Client: A tryptophan on one of the target's loops sits between my antibody's heavy and light chains. The target is a DUF4359 domain-containing protein from Aquimarina: MKPKLQTILLAISTILLGGLAYWHYLEANFSAKVIKDRELTITNYKKVINAMGRSGDISVKKLKTELRKEFDVDEKPGYNDYAKEYYYVLYPKKYEVNSREIWDFRGLELILDEEKAFKTITMYKP

My starting Fv is: VH: EVQLQESGPSLVKPSQTLSLTCSVTGDSITRDLWNWIRKFPGNKLEYMGYILSKDITDYNPSLKSRISITRDTSKNQYYLQLNSVTTEDTATYYCARLSYEEGMAYWGQGTTLTVSS VL: DVLMTQTPLSLPVSLGDQASISCRSSQSLLDSDGFNMLEWYLQKPGQSPKLLIYKASNRHSGVPDRFSGSGSGTDFTLKISRVEAEDLGVYYCFQALFAPLTFGAGTKLELK

Here is the predicted structure of the unmutated complex.
Amino acid sequence: MKPKLQTILLAISTILLGGLAYWHYLEANFSAKVIKDRELTITNYKKVINAMGRSGDISVKKLKTELRKEFDVDEKPGYNDYAKEYYYVLYPKKYEVNSREIWDFRGLELILDEEKAFKTITMYKP
Amino acid sequence: EVQLQESGPSLVKPSQTLSLTCSVTGDSITRDLWNWIRKFPGNKLEYMGYILSKDITDYNPSLKSRISITRDTSKNQYYLQLNSVTTEDTATYYCARLSYEEGMAYWGQGTTLTVSS
Amino acid sequence: DVLMTQTPLSLPVSLGDQASISCRSSQSLLDSDGFNMLEWYLQKPGQSPKLLIYKASNRHSGVPDRFSGSGSGTDFTLKISRVEAEDLGVYYCFQALFAPLTFGAGTKLELK
């Protein structure tokens, strides 16, 4: 349990630092629309980091319960037979993008291995 | 392989509610956009709307007061409800999956609905 | 709403002819990642619509190479280099970028 918590905290730190660096690069180079899209992505990762902190371990069941405070998460996972992975799409509950572009949605995926244990979190674009 | 199949009534009376089911096999409806499209007599296609999650839908404004799209992930089905139908809603109804990478590569076979007294 | 204007609405051909169908959108279909979100569909009698082209110029798997899509922004073209009997039907362009998603009115490809 303690080694898994240390691994989660390291992953959280790495994700946060990478997101901040990317955000600064974007501010220098891109339109307000591109910047807003990246801010929503960063906001969603922060929600995941907070849910991991609230769960107290990497139990997928507890993590799902905490994620449901911020995201719509289906009861049944999807399965990717090519990758041999289960997945839950994390749909932000308060999705406030004002663009009429349907692909502006930025969500995340919770990826589990074949034993349904936590593997990673990635970006999701439908 | 992904397969979609529409089911529902073939005849509905004016002012009633149309309810259609799209049953999906070969993939989960927890990803991508799940759509309803209809074709009128005379070959006009109309995009009706999609569902991405229980709280993320988008509807054609021409139908917004009358349309509802919902899903049941445990059954791997999604649904169309169209209220207060008229003879102008007579059409062939299709379900289809839309993805950013490939468009609508997978369609149901279509189900023809007639609205008549 | 994004208006999708197809021309012509009817296209009589002889087998072996080249055919060209135009689609114009009322707004640019170039997305923030640099893709034109324009698709072409064929519907034959008694069948569901079939995807031919996505992202303006990419052929869907199994679509013959006599079909080609081109264009950018607001102006798009589908070309059929040599029309075969199996190509007859109604062609639709579709914009997959802005809600509500919209189809063109269709172009009926038919024998003279």
């Amino acid at each position: 349990m303690k080694p898994k918590l240390q691994t989660i905290l390291l992953a959280i730190s790495t994700i946060l630092l990478g997101g901040l660096a990317y955000w600064h690069y974007l501010e220098a180079n891109f339109s307000a629309k591109v910047i807003k899209d990246r801010e929503l992505t960063i906001t969603n990762y922060k929600k995941v980091i907070n849910a991991m902190g609230r769960s107290g371990d990497i139990s997928v069941k507890k993590l799902k319960t905490e994620l449901r405070k911020e995201f719509d998460v289906d009861e049944k996972p999807g399965y990717n037979d090519y990758a041999k992975e289960y997945y839950y799409v994390l749909y932000p509950k308060k999705y406030e993008v004002n663009s009429r572009e349907i692909w502006d949605f930025r969500g995340l995926e919770l990826i589990l291995d074949e034993e349904k244990a936590f593997k990673t979190i990635t970006m999701y674009k439908p | 392989e992904v397969q979609l199949q529409e089911s529902g009534p073939s005849l509905v009376k004016p002012s009633q509610t149309l309810s259609l089911t799209c049953s999906v096999t070969g993939d989960s409806i927890t990803r991508d956009l799940w759509n309803w499209i209809r074709k009128f007599p005379g070959n006009k296609l109309e995009y009706m709307g999609y569902i991405l999650s229980k709280d993320i839908t988008d509807y054609n404004p021409s139908l917004k007061s009358r349309i509802s799209i919902t899903r049941d992930t445990s059954k791997n089905q999604y649904y169309l409800q169209l209220n207060s139908v008229t003879t102008e809603d007579t059409a062939t109804y299709y379900c289809a999956r839309l993805s950013y990478e490939e468009g609508m590569a997978y369609w149901g076979q279509g189900t023809t609905l007639t609205v008549s007294s | 709403d994004v208006l999708m204007t197809q021309t012509p609405l009817s296209l009589p051909v002889s087998l072996g002819d080249q055919a060209s169908i135009s689609c114009r959108s009322s707004q640019s279909l170039l997305d923030s990642d640099g893709f034109n979100m324009l698709e072409w569909y064929l519907q034959k009698p008694g069948q569901s619509p079939k995807l031919l082209i996505y992202k303006a110029s990419n052929r869907h798997s199994g679509v013959p190479d006599r079909f080609s899509g081109s264009g950018s922004g607001t102006d798009f073209t589908l070309k059929i280099s040599r029309v075969e009997a199996e190509d007859l039907g109604v062609y639709y362009c579709f914009q997959a970028l802005f809600a509500p998603l919209t189809f063109g009115a269709g172009t009926k490809l038919e024998l003279k």

Consultant: Every structure and binding effect here is computed, not measured. Numbering is sequential along each chain, so that tryptophan is Trp103.

Client: The first step is heavy-chain T30R+Y100K. Thr30 makes a backbone hydrogen bond to target Tyr91, and Tyr100 lies against target Trp103 and Lys125. Is this favourable?

Consultant: Yes, the prediction is favourable, making it the current lead. Arg30 forms a salt bridge with target Asp74, hydrogen-bonds to the backbone of Lys76 and Pro77, and rests against Pro77, Gly78 and Tyr87. Lys100 keeps only the Trp103 contact. Arginine's reach and charge probably help, though neither change is isolated.

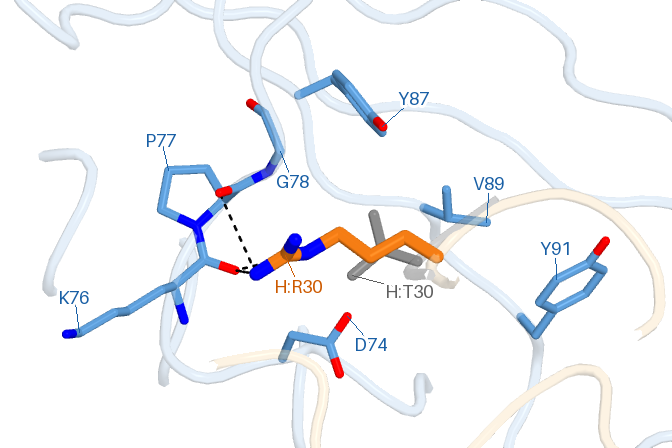
Heavy-chain T30R near Asp74, Pro77 and Tyr87, with the old side chain gray, the new orange and target residues blue. These views use one predicted model apiece and draw its polar contacts as dashes; the description keeps to bonds found in a majority of the models.

Client: What would you expect from heavy-chain R30F+S99G? Arg30 holds that network, while Ser99 grazes target Trp103.

Consultant: Expect weaker binding, so the lead stays. Phe30 touches target Asp74 and Gly78, but its ring cannot supply the salt bridge or hydrogen bonds, which likely matters. Gly99 still grazes Trp103.

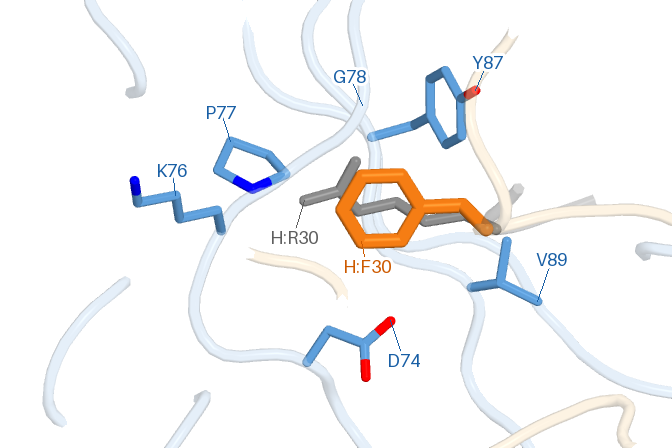
Heavy-chain R30F near target Asp74, Gly78 and Tyr87.

Client: Heavy-chain Leu52 and Ile56 both contact target Tyr91 and Phe105, and Leu52 also reaches Pro126. Could L52E+I56F weaken the interaction?

Consultant: Yes, it likely weakens it greatly, and we drop it. No reliable pose emerges. A charge on this hydrophobic patch may be costly, or the bulkier ring may crowd it.

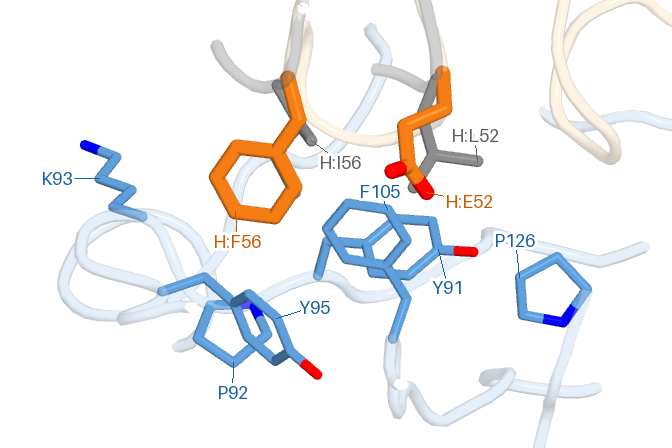
Heavy-chain L52E+I56F laid onto the earlier pose, near target Tyr91, Phe105 and Pro126.

Client: Light-chain Ser32 touches target Lys33 and hydrogen-bonds to Glu101; light-chain Phe98 lies along target Arg100 and Glu101. How should S32P+F98Y rank?

Consultant: Level with the current lead in prediction, so it isn't adopted. Pro32 gives up the hydrogen bond and Lys33 but rests on Glu101. Tyr98 keeps both contacts, suggesting its hydroxyl adds little.

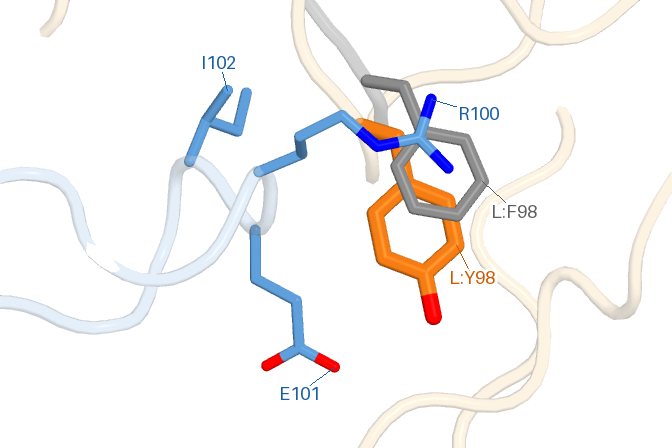
Light-chain F98Y beside target Arg100, Glu101 and Ile102.

Client: Estimate the effect of heavy-chain D55R+S99T. Asp55 sits close to target Asp72, and Ser99 brushes target Trp103.

Consultant: It likely improves binding and becomes the current lead. Arg55 forms a salt bridge with Asp72 and also touches target Lys93, while Thr99 still just brushes Trp103. Turning repulsion into attraction is the plausible reason, though the changes come together.

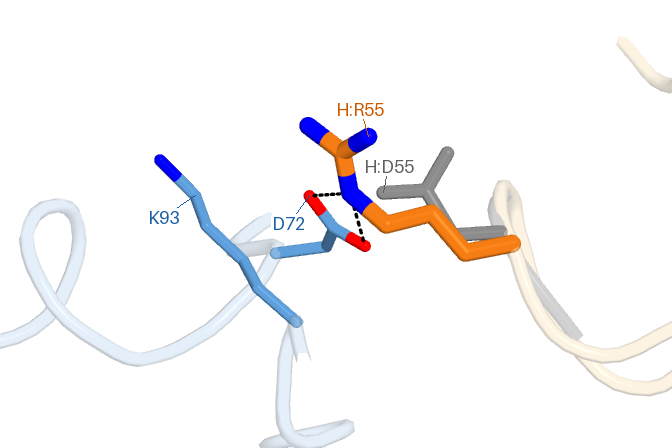
Heavy-chain D55R beside target Asp72 and Lys93.

Client: After heavy-chain K100Y+E102S, does binding go down? Lys100 rests on target Trp103, and Glu102 has no lasting contact.

Consultant: Yes, predicted binding goes down, so we keep the lead. Tyr100 retains Trp103 and adds a backbone hydrogen bond with target Pro126, while Ser102 stays uninvolved. Heavy-chain Arg30 loses target Tyr87, perhaps reflecting a shifted fit.

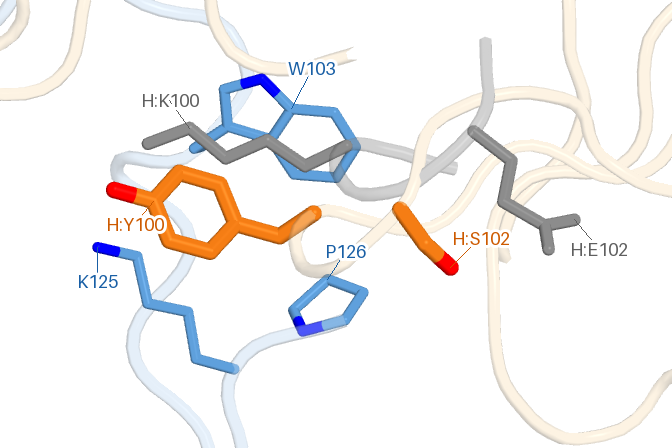
Heavy-chain K100Y+E102S, with target Trp103, Lys125 and Pro126.

Client: Is heavy-chain K100Y with light-chain F98H favourable? Lys100 meets target Trp103, and Phe98 covers target Arg100 and Glu101.

Consultant: No, it is predicted to be unfavourable and is set aside. Tyr100 touches Trp103 and Lys125, but His98 only skims Arg100, Glu101 and Ile102. Light-chain Gln27 and Ser32 lose hydrogen bonds to Arg100 and Glu101, and heavy-chain Arg30 again leaves Tyr87. The more polar histidine may cover this loop poorly, but either change could be responsible.

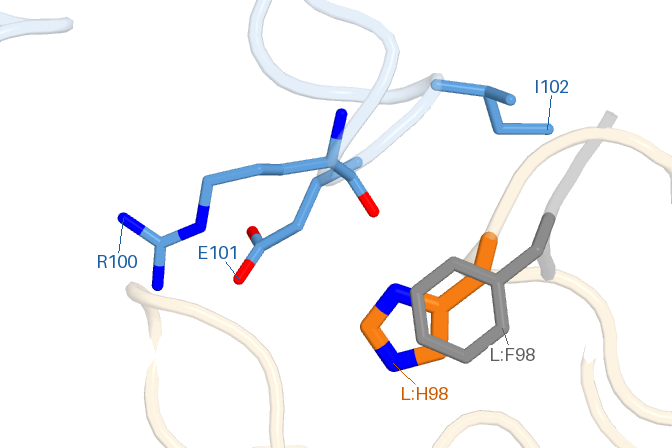
Light-chain F98H beside target Arg100, Glu101 and Ile102.

Client: Heavy-chain Leu52 contacts target Tyr91, Phe105 and Pro126. Light-chain Ser32 hydrogen-bonds to target Glu101, and light-chain Asp33 pairs with target Lys125. What would you expect from heavy-chain L52D with light-chain S32D+D33N?

Consultant: Expect much weaker binding, with no dependable pose; the lead stands. An acid again replaces the hydrophobic Leu52, Asp32 could repel Glu101, and Asn33 cannot form a salt bridge. Any of these might contribute.

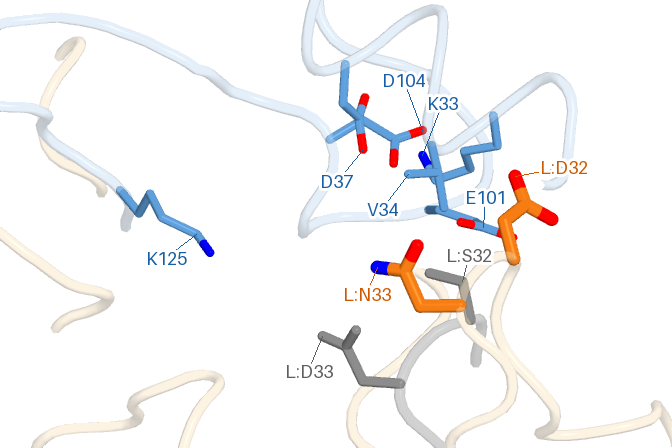
Light-chain S32D+D33N near target Lys33, Glu101 and Lys125.

Client: Could heavy-chain T57I+K100Y weaken the interaction? Thr57 makes no consistent contact, and Lys100 lies on target Trp103.

Consultant: Yes, it likely does, so neither change is kept. Ile57 also stays clear. Tyr100 meets target Trp103, Lys125 and the Pro126 backbone, yet heavy-chain Arg30 loses Tyr87. Tyr100 recurs in three weaker variants, suggesting lysine suits this design better despite touching less.

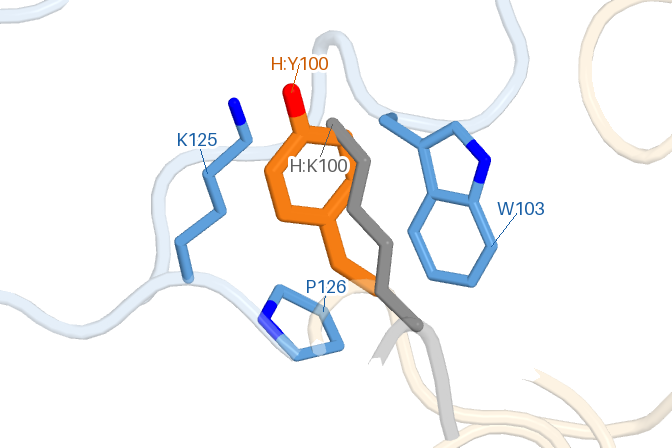
Heavy-chain K100Y near target Trp103, Lys125 and Pro126.

Client: How should heavy-chain Y50H with light-chain L97V+F98L rank? Tyr50 touches target Ile102. Leu97 touches target Glu101 and shares a backbone hydrogen bond with Ile102, and Phe98 covers Arg100 and Glu101.

Consultant: Level with the current lead by computation, so we leave it. All those contacts survive. Backbone bonding needs no particular side chain, and leucine apparently covers the loop adequately without a ring.

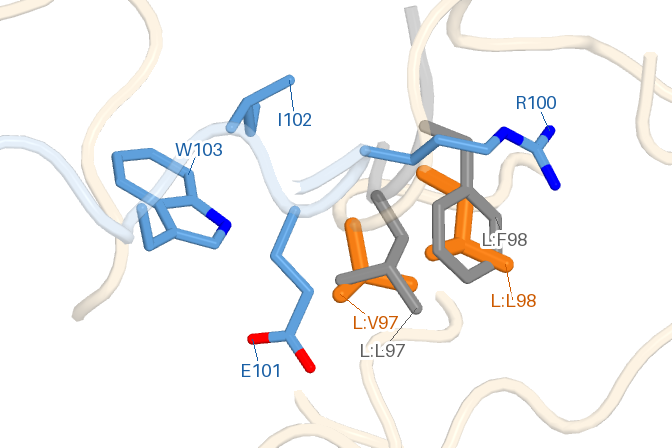
Light-chain L97V+F98L along target Arg100, Glu101, Ile102 and Trp103.

Client: Estimate the effect of heavy-chain S53L+T99V. Ser53 sits against target Tyr91, and Thr99 grazes target Trp103.

Consultant: It likely impairs binding, and the lead holds. Leu53 reaches target Val89, Tyr91 and Phe105, while Val99 still grazes Trp103. However, heavy-chain Arg30 and Leu52 lose backbone hydrogen bonds to Tyr91, and Arg30 loses Tyr87. The extra bulk may displace its neighbours.

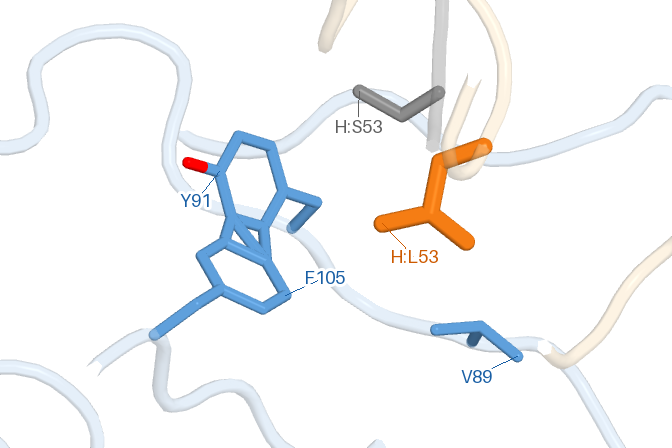
Heavy-chain S53L near target Val89, Tyr91 and Phe105.

Client: After heavy-chain D32A+D58Y+K100Y, does binding go down? Asp32 makes a backbone hydrogen bond to target Tyr124, Asp58 has no stable contact, and Lys100 touches target Trp103.

Consultant: No, predicted binding stays level, and the lead is unchanged. Ala32 preserves the bond, Tyr58 reaches target Val97, and Tyr100 meets Trp103, Lys125 and Pro126. Heavy-chain Arg71 gains a hydrogen bond to Tyr91 as Leu52 loses one. Heavy-chain Arg30 leaves Tyr87, and light-chain Gln27 releases Arg100. D32A+D58Y may be offsetting a cost from Tyr100.

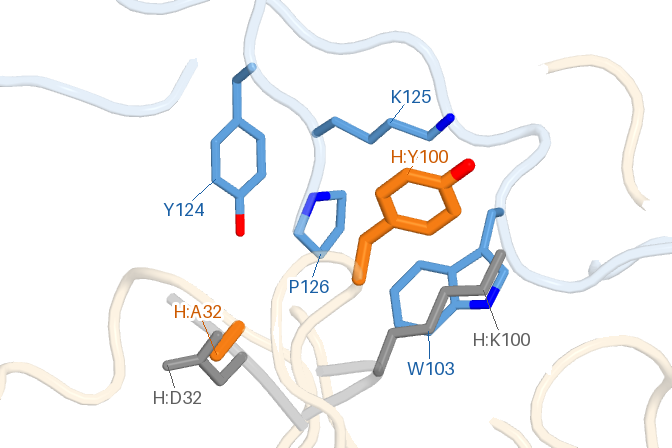
Heavy-chain D32A+K100Y near target Trp103, Tyr124, Lys125 and Pro126.

Client: Is heavy-chain D32A+D58Y with light-chain A96Y favourable? Asp32 and Asp58 are as before, and Ala96 makes a backbone hydrogen bond to target Trp103.

Consultant: Yes, it is predicted favourable and becomes the current lead. Tyr96 keeps that bond and adds its ring against Trp103. Ala32 still holds Tyr124, and Tyr58 touches Val97. Heavy-chain Arg71 takes over Tyr91 from Leu52, while light-chain Gln27 loses its bond to Arg100. Added aromatic contact plausibly helps, but this differs from the previous step at heavy-chain 100 too, so Tyr96 cannot take sole credit.

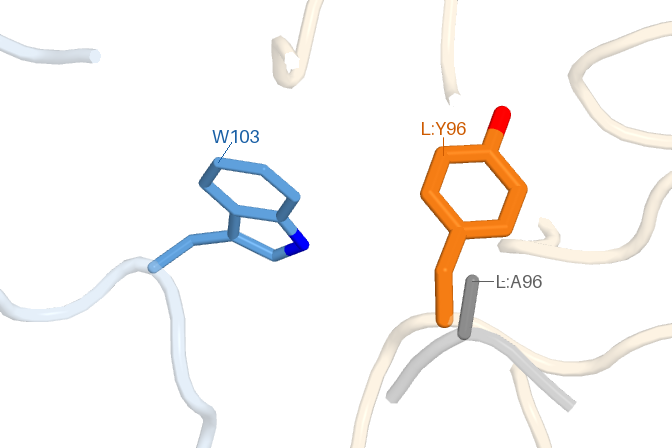
Light-chain A96Y beside target Trp103.

Client: What would you expect from heavy-chain Y50W+L98Y? Tyr50 now skims target Val97, and Leu98 rests on target Trp103.

Consultant: Expect far weaker binding, so both are discarded. Trp50 contacts Val97, Ile102 and Trp103, Tyr98 stays on Trp103, and heavy-chain Tyr47 joins them there. Heavy-chain Leu52 regains Tyr91, but Lys100 loses Trp103, Ile56 loses Phe105 and Arg71 no longer rests on Tyr91. Two larger rings probably overfill the space.

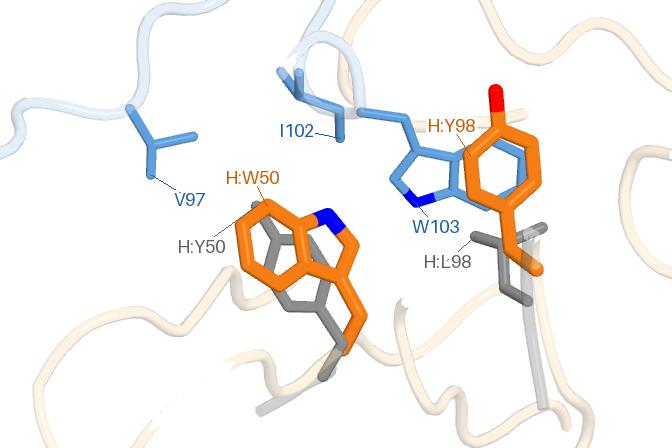
Heavy-chain Y50W+L98Y near target Val97, Ile102 and Trp103.

Client: Which design comes out best?

Consultant: The one with heavy-chain T30R+D32A+D55R+D58Y+S99T+Y100K and light-chain A96Y. It is predicted to bind far better than the start, with moderate confidence in the interface: VH: EVQLQESGPSLVKPSQTLSLTCSVTGDSIRRALWNWIRKFPGNKLEYMGYILSKRITYYNPSLKSRISITRDTSKNQYYLQLNSVTTEDTATYYCARLTKEEGMAYWGQGTTLTVSS VL: DVLMTQTPLSLPVSLGDQASISCRSSQSLLDSDGFNMLEWYLQKPGQSPKLLIYKASNRHSGVPDRFSGSGSGTDFTLKISRVEAEDLGVYYCFQYLFAPLTFGAGTKLELK

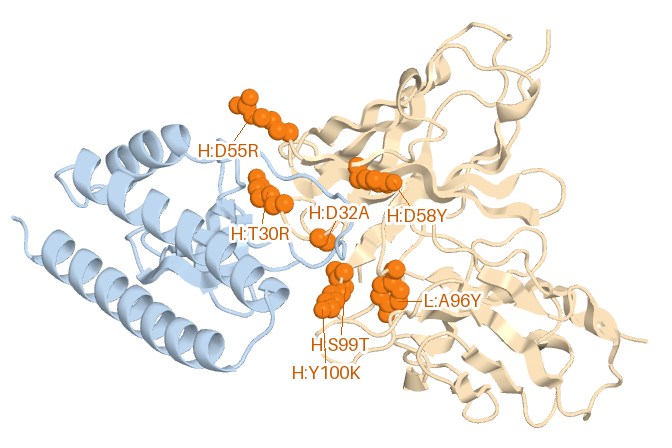
The final complex, target pale blue and binder pale orange, with changed side chains as orange spheres.

Client: So what does this target want?

Consultant: The predictions favour a snug enclosure for target Trp103, made by heavy-chain Leu33, Leu98 and Lys100 with light-chain Met37 and Tyr96. They favour positive charges facing the target's acids: heavy-chain Arg30 and Arg71 at Asp74, Arg55 at Asp72, and Arg31 at Glu109.

Hydrophobic heavy-chain Leu52 and Ile56 suit target Phe105, small Ser53 fits beside Tyr91, and Tyr58 covers Val97. Light-chain 97 and heavy-chain 32 bond through the backbone and accept smaller side chains, while light-chain 98 tolerates phenylalanine, tyrosine or leucine.

With the caution that every change came in combination, the predictions argue against acids at heavy-chain 52, phenylalanine at 30, bulk at 53, tyrosine at 100 and enlarging 50 and 98 together, as well as histidine at light-chain 98. New contacts seem to pay only when the existing fit survives.